Engineer: The target is the bacterial twitching motility protein PilT: MIQLIVGEKGKGKTKVLLEKLGEAAASAKGNVVFIDKDMSHIYEVKNSVRLINCSEYGITNPDEFNGFVSGIMSADHDLEDLFIDRFLLVSYQKDKDEVADSLRKIEELSNKSDVKITVSLSLSKEQLPADLQEKVLVAL

The starting binder is a nanobody: EVQLQASGGGLVQAGGSLRLSCAASRSIFDFVILGWYRQAPGKQRELVASIVGPSIPLYPDSVKGRFAISRDNAENTVYLQMNSLKPEDTAVYYCNTTDRRWESFWGQGTQVTVSS

Backbone model:
Amino acid sequence: MIQLIVGEKGKGKTKVLLEKLGEAAASAKGNVVFIDKDMSHIYEVKNSVRLINCSEYGITNPDEFNGFVSGIMSADHDLEDLFIDRFLLVSYQKDKDEVADSLRKIEELSNKSDVKITVSLSLSKEQLPADLQEKVLVAL
Amino acid sequence: EVQLQASGGGLVQAGGSLRLSCAASRSIFDFVILGWYRQAPGKQRELVASIVGPSIPLYPDSVKGRFAISRDNAENTVYLQMNSLKPEDTAVYYCNTTDRRWESFWGQGTQVTVSS
Repeated sequence: MIQLIVGEKGKGKTKVLLEKLGEAAASAKGNVVFIDKDMSHIYEVKNSVRLINCSEYGITNPDEFNGFVSGIMSADHDLEDLFIDRFLLVSYQKDKDEVADSLRKIEELSNKSDVKITVSLSLSKEQLPADLQEKVLVAL
Repeated sequence: EVQLQASGGGLVQAGGSLRLSCAASRSIFDFVILGWYRQAPGKQRELVASIVGPSIPLYPDSVKGRFAISRDNAENTVYLQMNSLKPEDTAVYYCNTTDRRWESFWGQGTQVTVSS
């Protein structure tokens, strides 16, 4: 299952994401992983959550990001929840038309692995195709 | 704790090649992330190659097409093939692994020096 947190930059998406992350960490029996572009939120994340700075792994385009996520899911069999902040930035999106395709690939990985994935995006709900609008948990 | 031993460094002329090895004290199949890093004097440590689970290798643009990471699960060894070496590739090279508990382990480095 994929869940989207959407809104323009500066609308508080990261705060909402961190709140959902805290809830997941409190109830999780398996691993909770948080992917971000940098380590700026390290002091806002519980010690039980694994923060990944994806800029450290050589990702340069959306397909490589999808492979990175797929690799984590394949290697960590105890993964319950995956949180991705600043999706457009961490996945190297250059074109709005590519965003939906990338999200659908992430959704496919989520369903295959039975891992809940929560993603923050700096765009409005109306900028998403209808099928992805149905996945919006929070619009800011 | 995991012990990692990097080797294979040395002095090479620009345009040359080197292959680095990183031997692990336990099965590398159990790791989520395998990586090679380098640190030049006065600079921050930087990634030059990674493998995440069974996915394809990842490289920053500075080495893409020149460096290749691989692994031999039977030998518990990670390799870095470095081709078309440039003086700016001069650094101490380190291997790093992250296990399924998300604990990170660093090896001792091996010096690579590329002369012009």

How does it sit?

Analyst: Every structure and outcome here is a computed prediction, not a laboratory measurement. Numbering runs sequentially along each chain, without an antibody scheme.

In the binder's CDR2 loop, V52 rests against target helix residues F68, G71 and I72, while L58 covers target Y57, G58, E64 and F68. Binder S50 hydrogen-bonds to the backbone of target Y57. In CDR1, V32 meets target A75 and I33 meets target Y57. In CDR3, W102 lies against target V33, R50, I52 and I72 and hydrogen-bonds to target D76. Framework K64 adds a hydrogen bond to target T60 and a salt bridge with target E64.

Engineer: Each candidate changes the incumbent, the best binder so far. What does G53->L + S55->A do?

Analyst: It scores below the start, which stays. Binder G53 grazes target G71 and A75, and binder S55 grazes target G67 and G71. The candidate has no reliable placement. Leucine may crowd the helix, but the changes aren't separated.

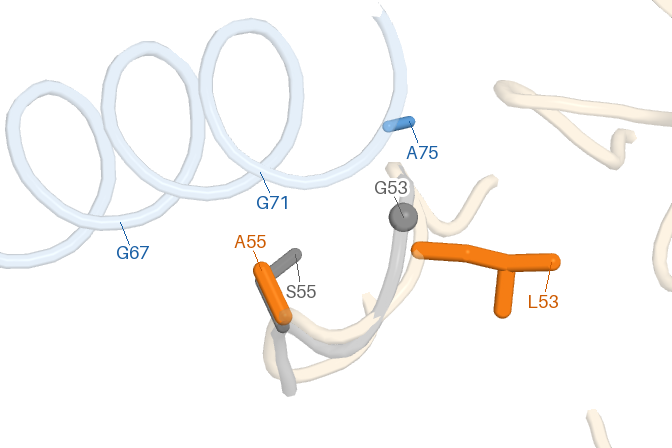
G53->L + S55->A overlaid on the earlier pose near target G67, G71 and A75, with old side chains gray, new ones orange and target residues blue. Dashes in these pictures mark polar contacts in a single prediction; a bond that most other predictions lack is treated as absent in the text.

Engineer: And T98->L + W102->Y, in CDR3?

Analyst: That scores above the start and becomes the incumbent. L98 brushes target Y57, where threonine had no stable contact. Y102 keeps the hydrogen bond and most of the packing, trading target I72 for D76. Binder I33 also gains target F68, and binder I56 gains target G67. Either change could be responsible.

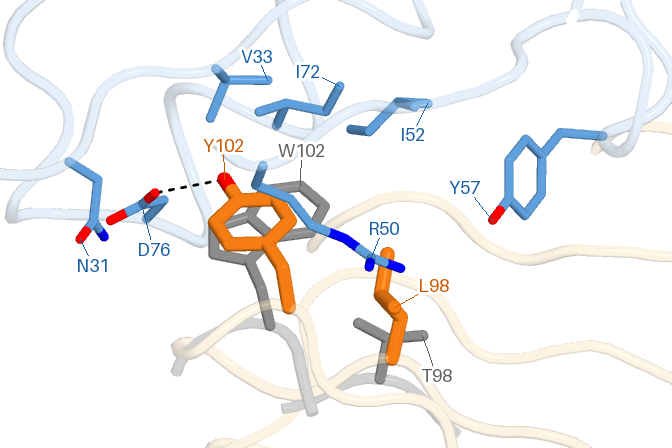
T98->L + W102->Y with target V33, R50, I52, Y57, I72 and D76.

Engineer: What about I56->T, in CDR2?

Analyst: It scores below the incumbent. The smaller, more polar threonine loses target G67, suggesting that nonpolar contact matters here. Binder Y37 gains a hydrogen bond to the backbone of target E56, but binder K64 loses its bond to target T60.

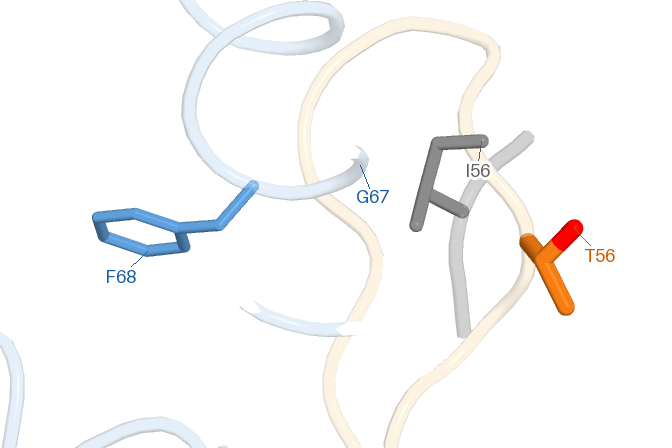
I56->T beside target G67 and F68.

Engineer: How does L98->Y + Y102->N fare?

Analyst: It scores far below, with no dependable pose. Asparagine is probably too small to replace the ring lying across target V33, R50 and I52, though added bulk at binder position 98 could also hurt.

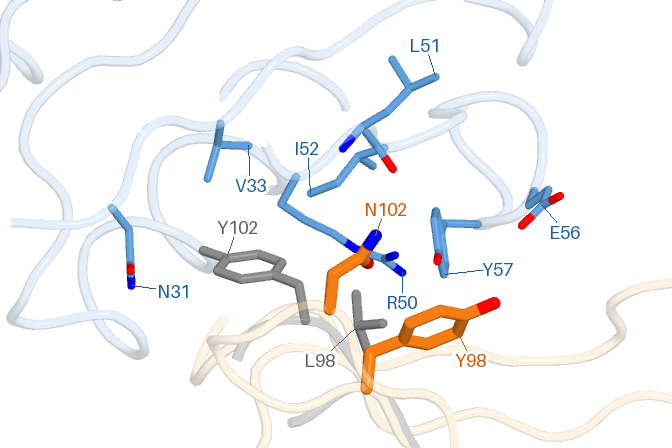
L98->Y + Y102->N overlaid on the earlier pose near target V33, R50, I52 and Y57.

Engineer: S55->D on its own?

Analyst: This one scores above the incumbent and is carried forward. It adds a negative charge to CDR2, but neither serine nor aspartate holds a contact with the target, so contacts don't explain the gain.

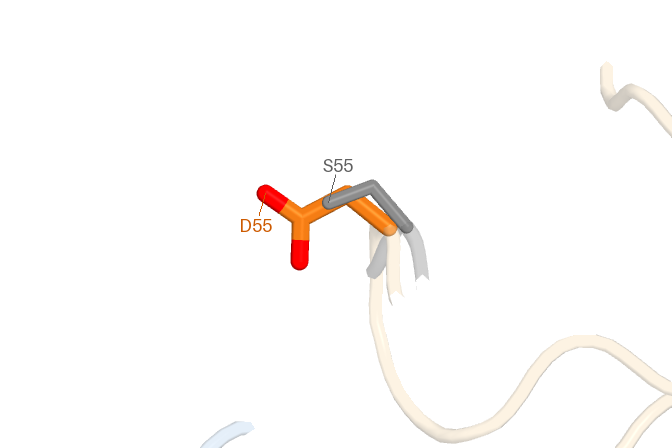
S55->D, with no target residue near enough to draw.

Engineer: What happens with Y102->W?

Analyst: Restoring tryptophan scores far below. It still hydrogen-bonds to target D76, but its packing shifts from that residue back to target I72. This isolates tyrosine as the preferred ring in this background, perhaps because it fits better beside the aspartate.

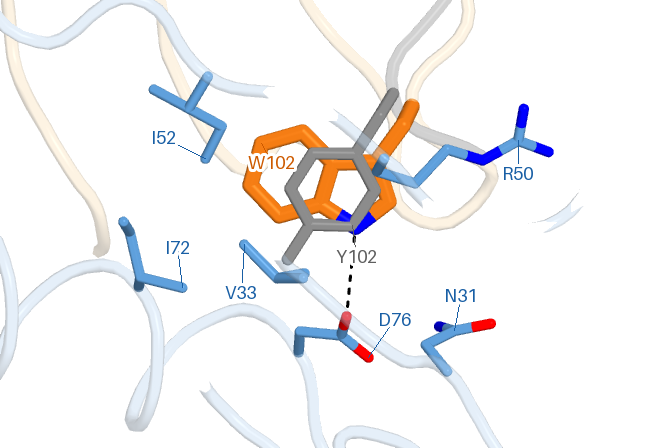
Y102->W among target V33, R50, I52, I72 and D76.

Engineer: And I56->L + R100->Y?

Analyst: The pair scores below the incumbent. L56 still meets target G67, but binder L58 loses target F68, possibly because the different branching disturbs CDR2. In CDR3, position 100 stays peripheral, skimming target N31, D76 and D78 instead of N31 and A75.

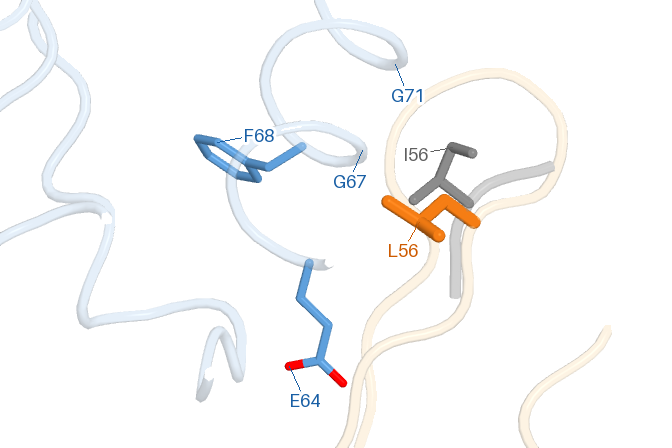
I56->L near target E64, G67, F68 and G71.

Engineer: What does Y59->E do in CDR2?

Analyst: It scores far below. Tyrosine lightly touches target G58 and T60, and glutamate reaches only the glycine. So small a loss hardly explains the drop. The ring may support the loop, or the charge may be unwelcome.

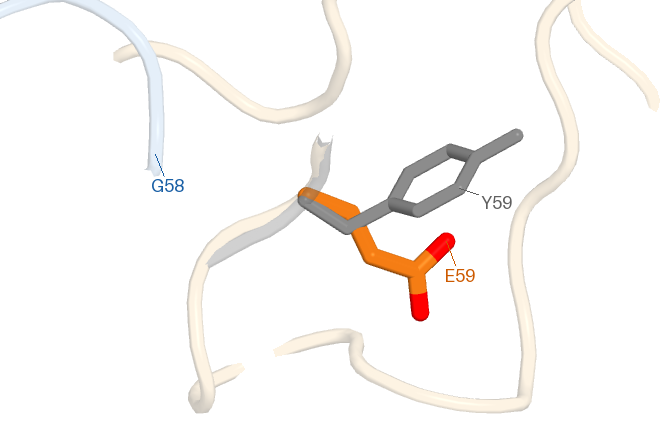
Y59->E beside target G58.

Engineer: How about G53->D + L58->E?

Analyst: The candidate scores far below and cannot be placed reliably. Glutamate puts a charge where leucine covers the rings of target Y57 and F68, and aspartate adds another beside the helix. Shielding either from water would probably be costly.

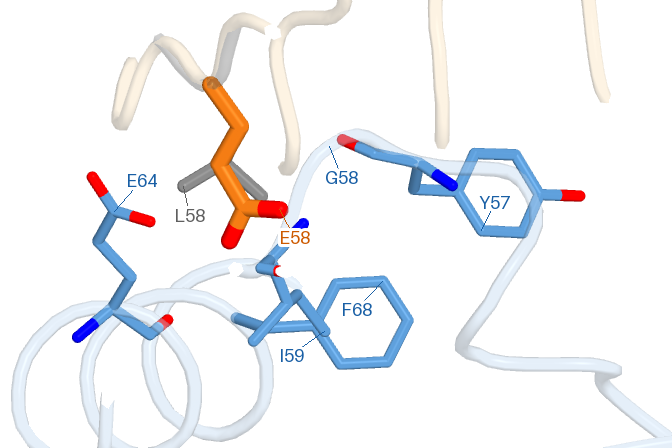
L58->E overlaid on the earlier pose near target Y57, G58, E64 and F68.

Engineer: F31->K + L98->A?

Analyst: That scores far below, with no settled pose. Binder F31, in CDR1, only grazes target A75, as binder L98 does target Y57. These hydrophobic side chains may help shape the loops, but their light contacts leave the cause unclear.

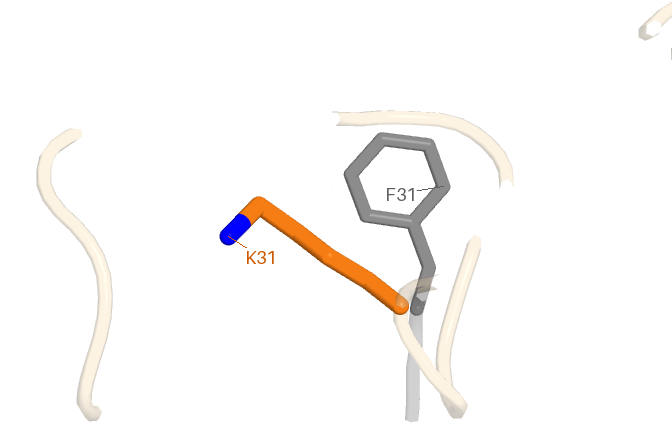
F31->K overlaid on the earlier pose, with no target residue near enough to draw.

Engineer: What about G53->L + L58->I?

Analyst: It scores far below, and its placement is uncertain. Every candidate replacing binder G53 has lost its pose, hinting at little room beside target G71 and A75. Each carries a second change, though, and here isoleucine could disrupt leucine's packing.

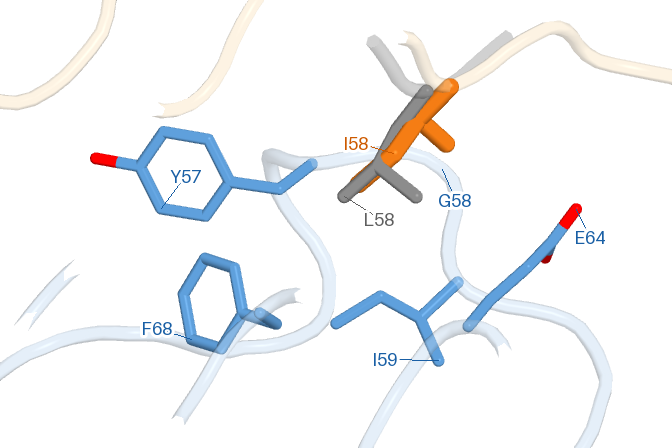
L58->I with target Y57, G58, E64 and F68.

Engineer: And F31->Y + S50->Y?

Analyst: Together they score far below the incumbent. Y31 skims target A75 as before. Y50 keeps the backbone hydrogen bond and adds packing against target Y57 and F68, but binder L58 loses target Y57 and G58, and binder I56 loses target G67. The new ring seems to displace its neighbors.

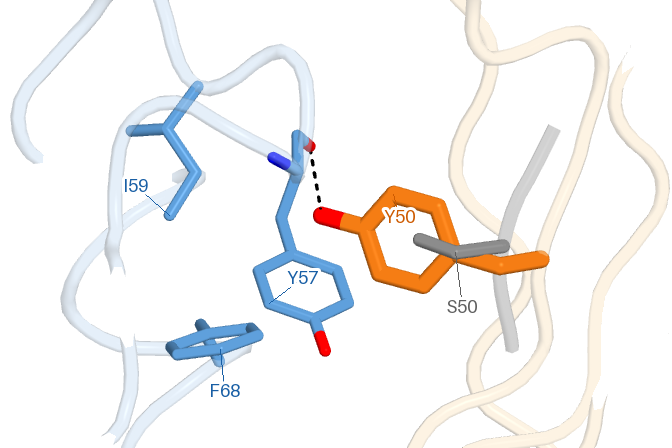
S50->Y beside target Y57, I59 and F68.

Engineer: How does F31->Y + I56->V compare?

Analyst: It scores above the incumbent, and both changes are kept. Y31 still grazes target A75, and V56 holds target G67. Binder S50 gains packing against target Y57, while binder R101 loses its backbone hydrogen bond to target R50. Neither change earns sole credit, but the result points to S50->Y as the previous candidate's problem.

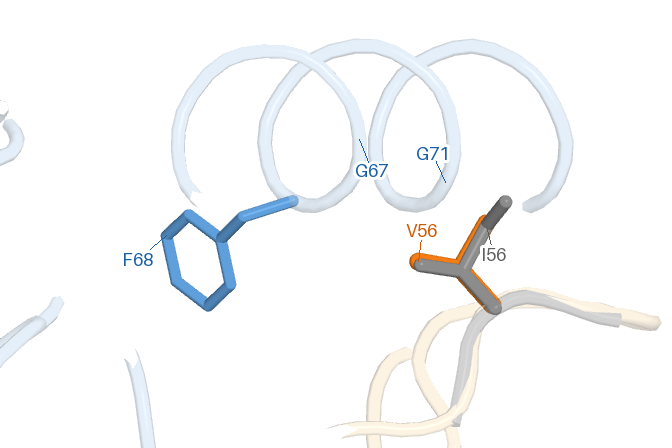
I56->V near target G67, F68 and G71.

Engineer: L58->V + Y59->I?

Analyst: This scores far below, without a trustworthy pose. Valine may be too short to span target Y57, G58, E64 and F68 as leucine does, and losing the binder's Y59 ring could contribute.

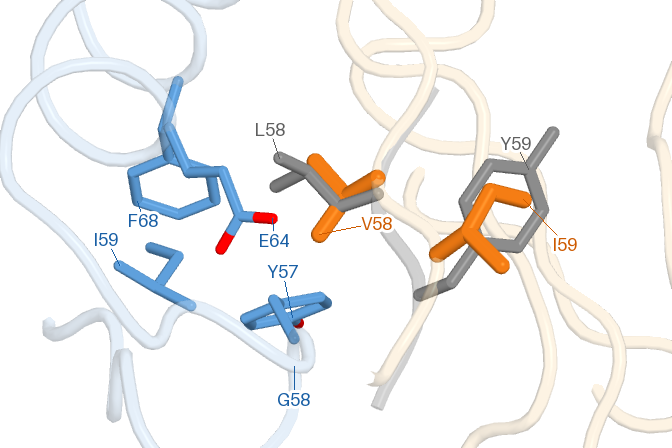
L58->V + Y59->I with target Y57, G58, E64 and F68.

Engineer: What comes of L58->A + R100->S?

Analyst: It also scores far below and has no reliable placement. Binder R100 only brushes target A75, so removing leucine's broad packing is the likelier cause, although it isn't isolated.

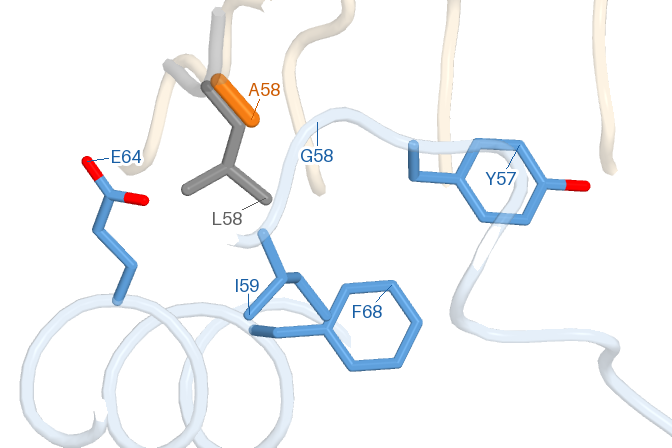
L58->A overlaid on the earlier pose near target Y57, G58, E64 and F68.

Engineer: And V32->Y + S50->Y?

Analyst: The pair scores far below, leaving the pose unresolved. In the incumbent, V32 fits against target I72 and A75, and S50 against target Y57. Two large rings probably overfill those spaces.

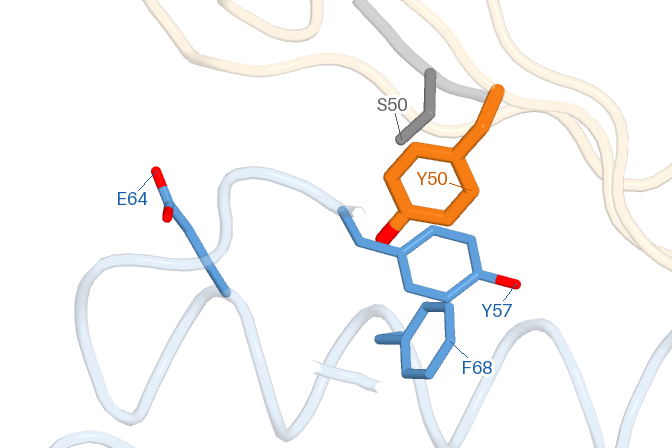
S50->Y near target Y57, E64 and F68.

Engineer: What about Y31->P + L98->R?

Analyst: It scores far below, with no dependable pose. The old residues touch target A75 and Y57 only lightly. Proline could distort CDR1, while arginine brings charge to a previously nonpolar spot.

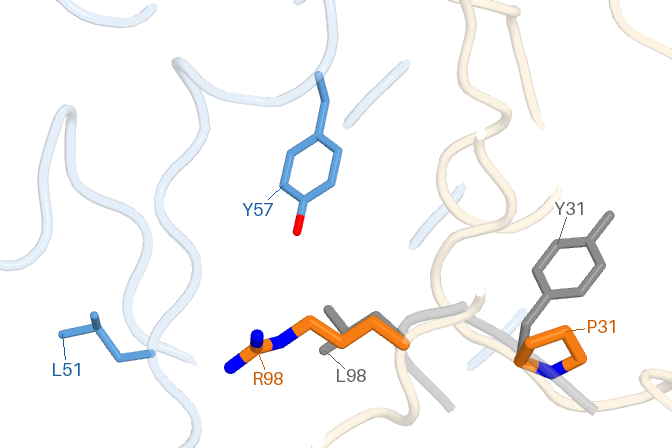
Y31->P + L98->R overlaid on the earlier pose near target L51 and Y57.

Engineer: V52->L?

Analyst: This conservative change scores far below. Valine nestles against target F68, G71 and I72, whereas the leucine candidate cannot be placed with confidence. The site appears to need a particular size and shape as well as hydrophobicity.

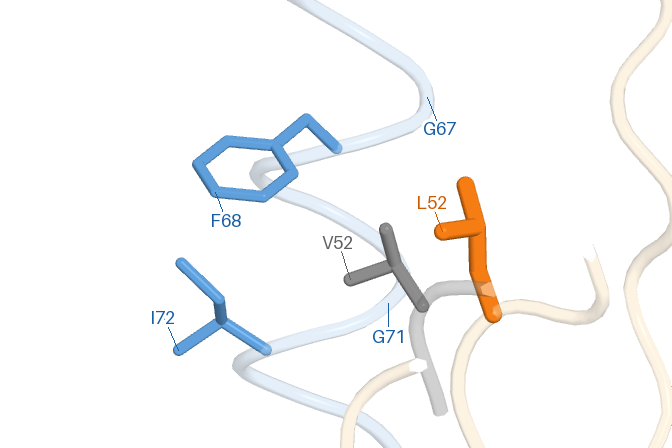
V52->L among target G67, F68, G71 and I72.

Engineer: Which design is best overall?

Analyst: The one carrying F31->Y + S55->D + I56->V + T98->L + W102->Y. It scores far above the start and has a confidently predicted interface.

Its sequence is: EVQLQASGGGLVQAGGSLRLSCAASRSIFDYVILGWYRQAPGKQRELVASIVGPDVPLYPDSVKGRFAISRDNAENTVYLQMNSLKPEDTAVYYCNTLDRRYESFWGQGTQVTVSS

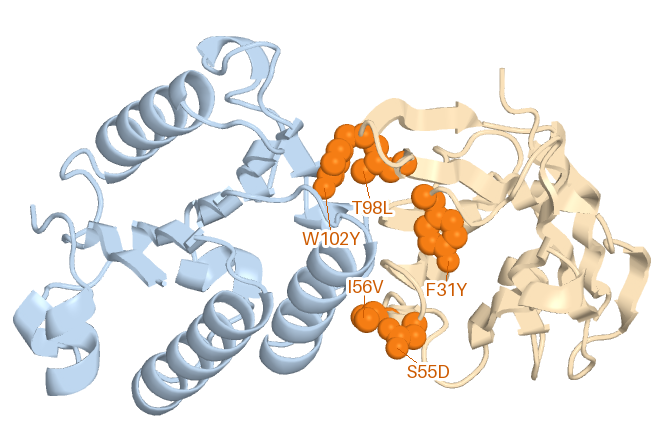
The whole final complex, with the target pale blue, the binder pale orange and side chains that differ from the start as orange spheres.

Engineer: So what does this target want from a binder?

Analyst: The predictions favor compact, nonpolar side chains along the target's helix and around its Y57. Binder V32 covers target I72 and A75, binder I33 and L58 meet target Y57 and F68, binder V52 sits over target G71, and binder V56 reaches target G67. Glycines leave the helix surface exposed, which plausibly rewards a close fit.

Polar contacts complete the modelled interface: binder S50 to the backbone of target Y57, binder K64 to target T60 and E64, and binder Y102 to target D76. Single changes support tyrosine over tryptophan at binder position 102, tyrosine over glutamate at 59, and, for unexplained reasons, aspartate over serine at 55.

The predictions disfavor leucine at binder position 52 and threonine at 56. With less certainty, because those changes come in pairs, they also argue against enlarging binder V32, S50 or G53, or replacing L58 or L98.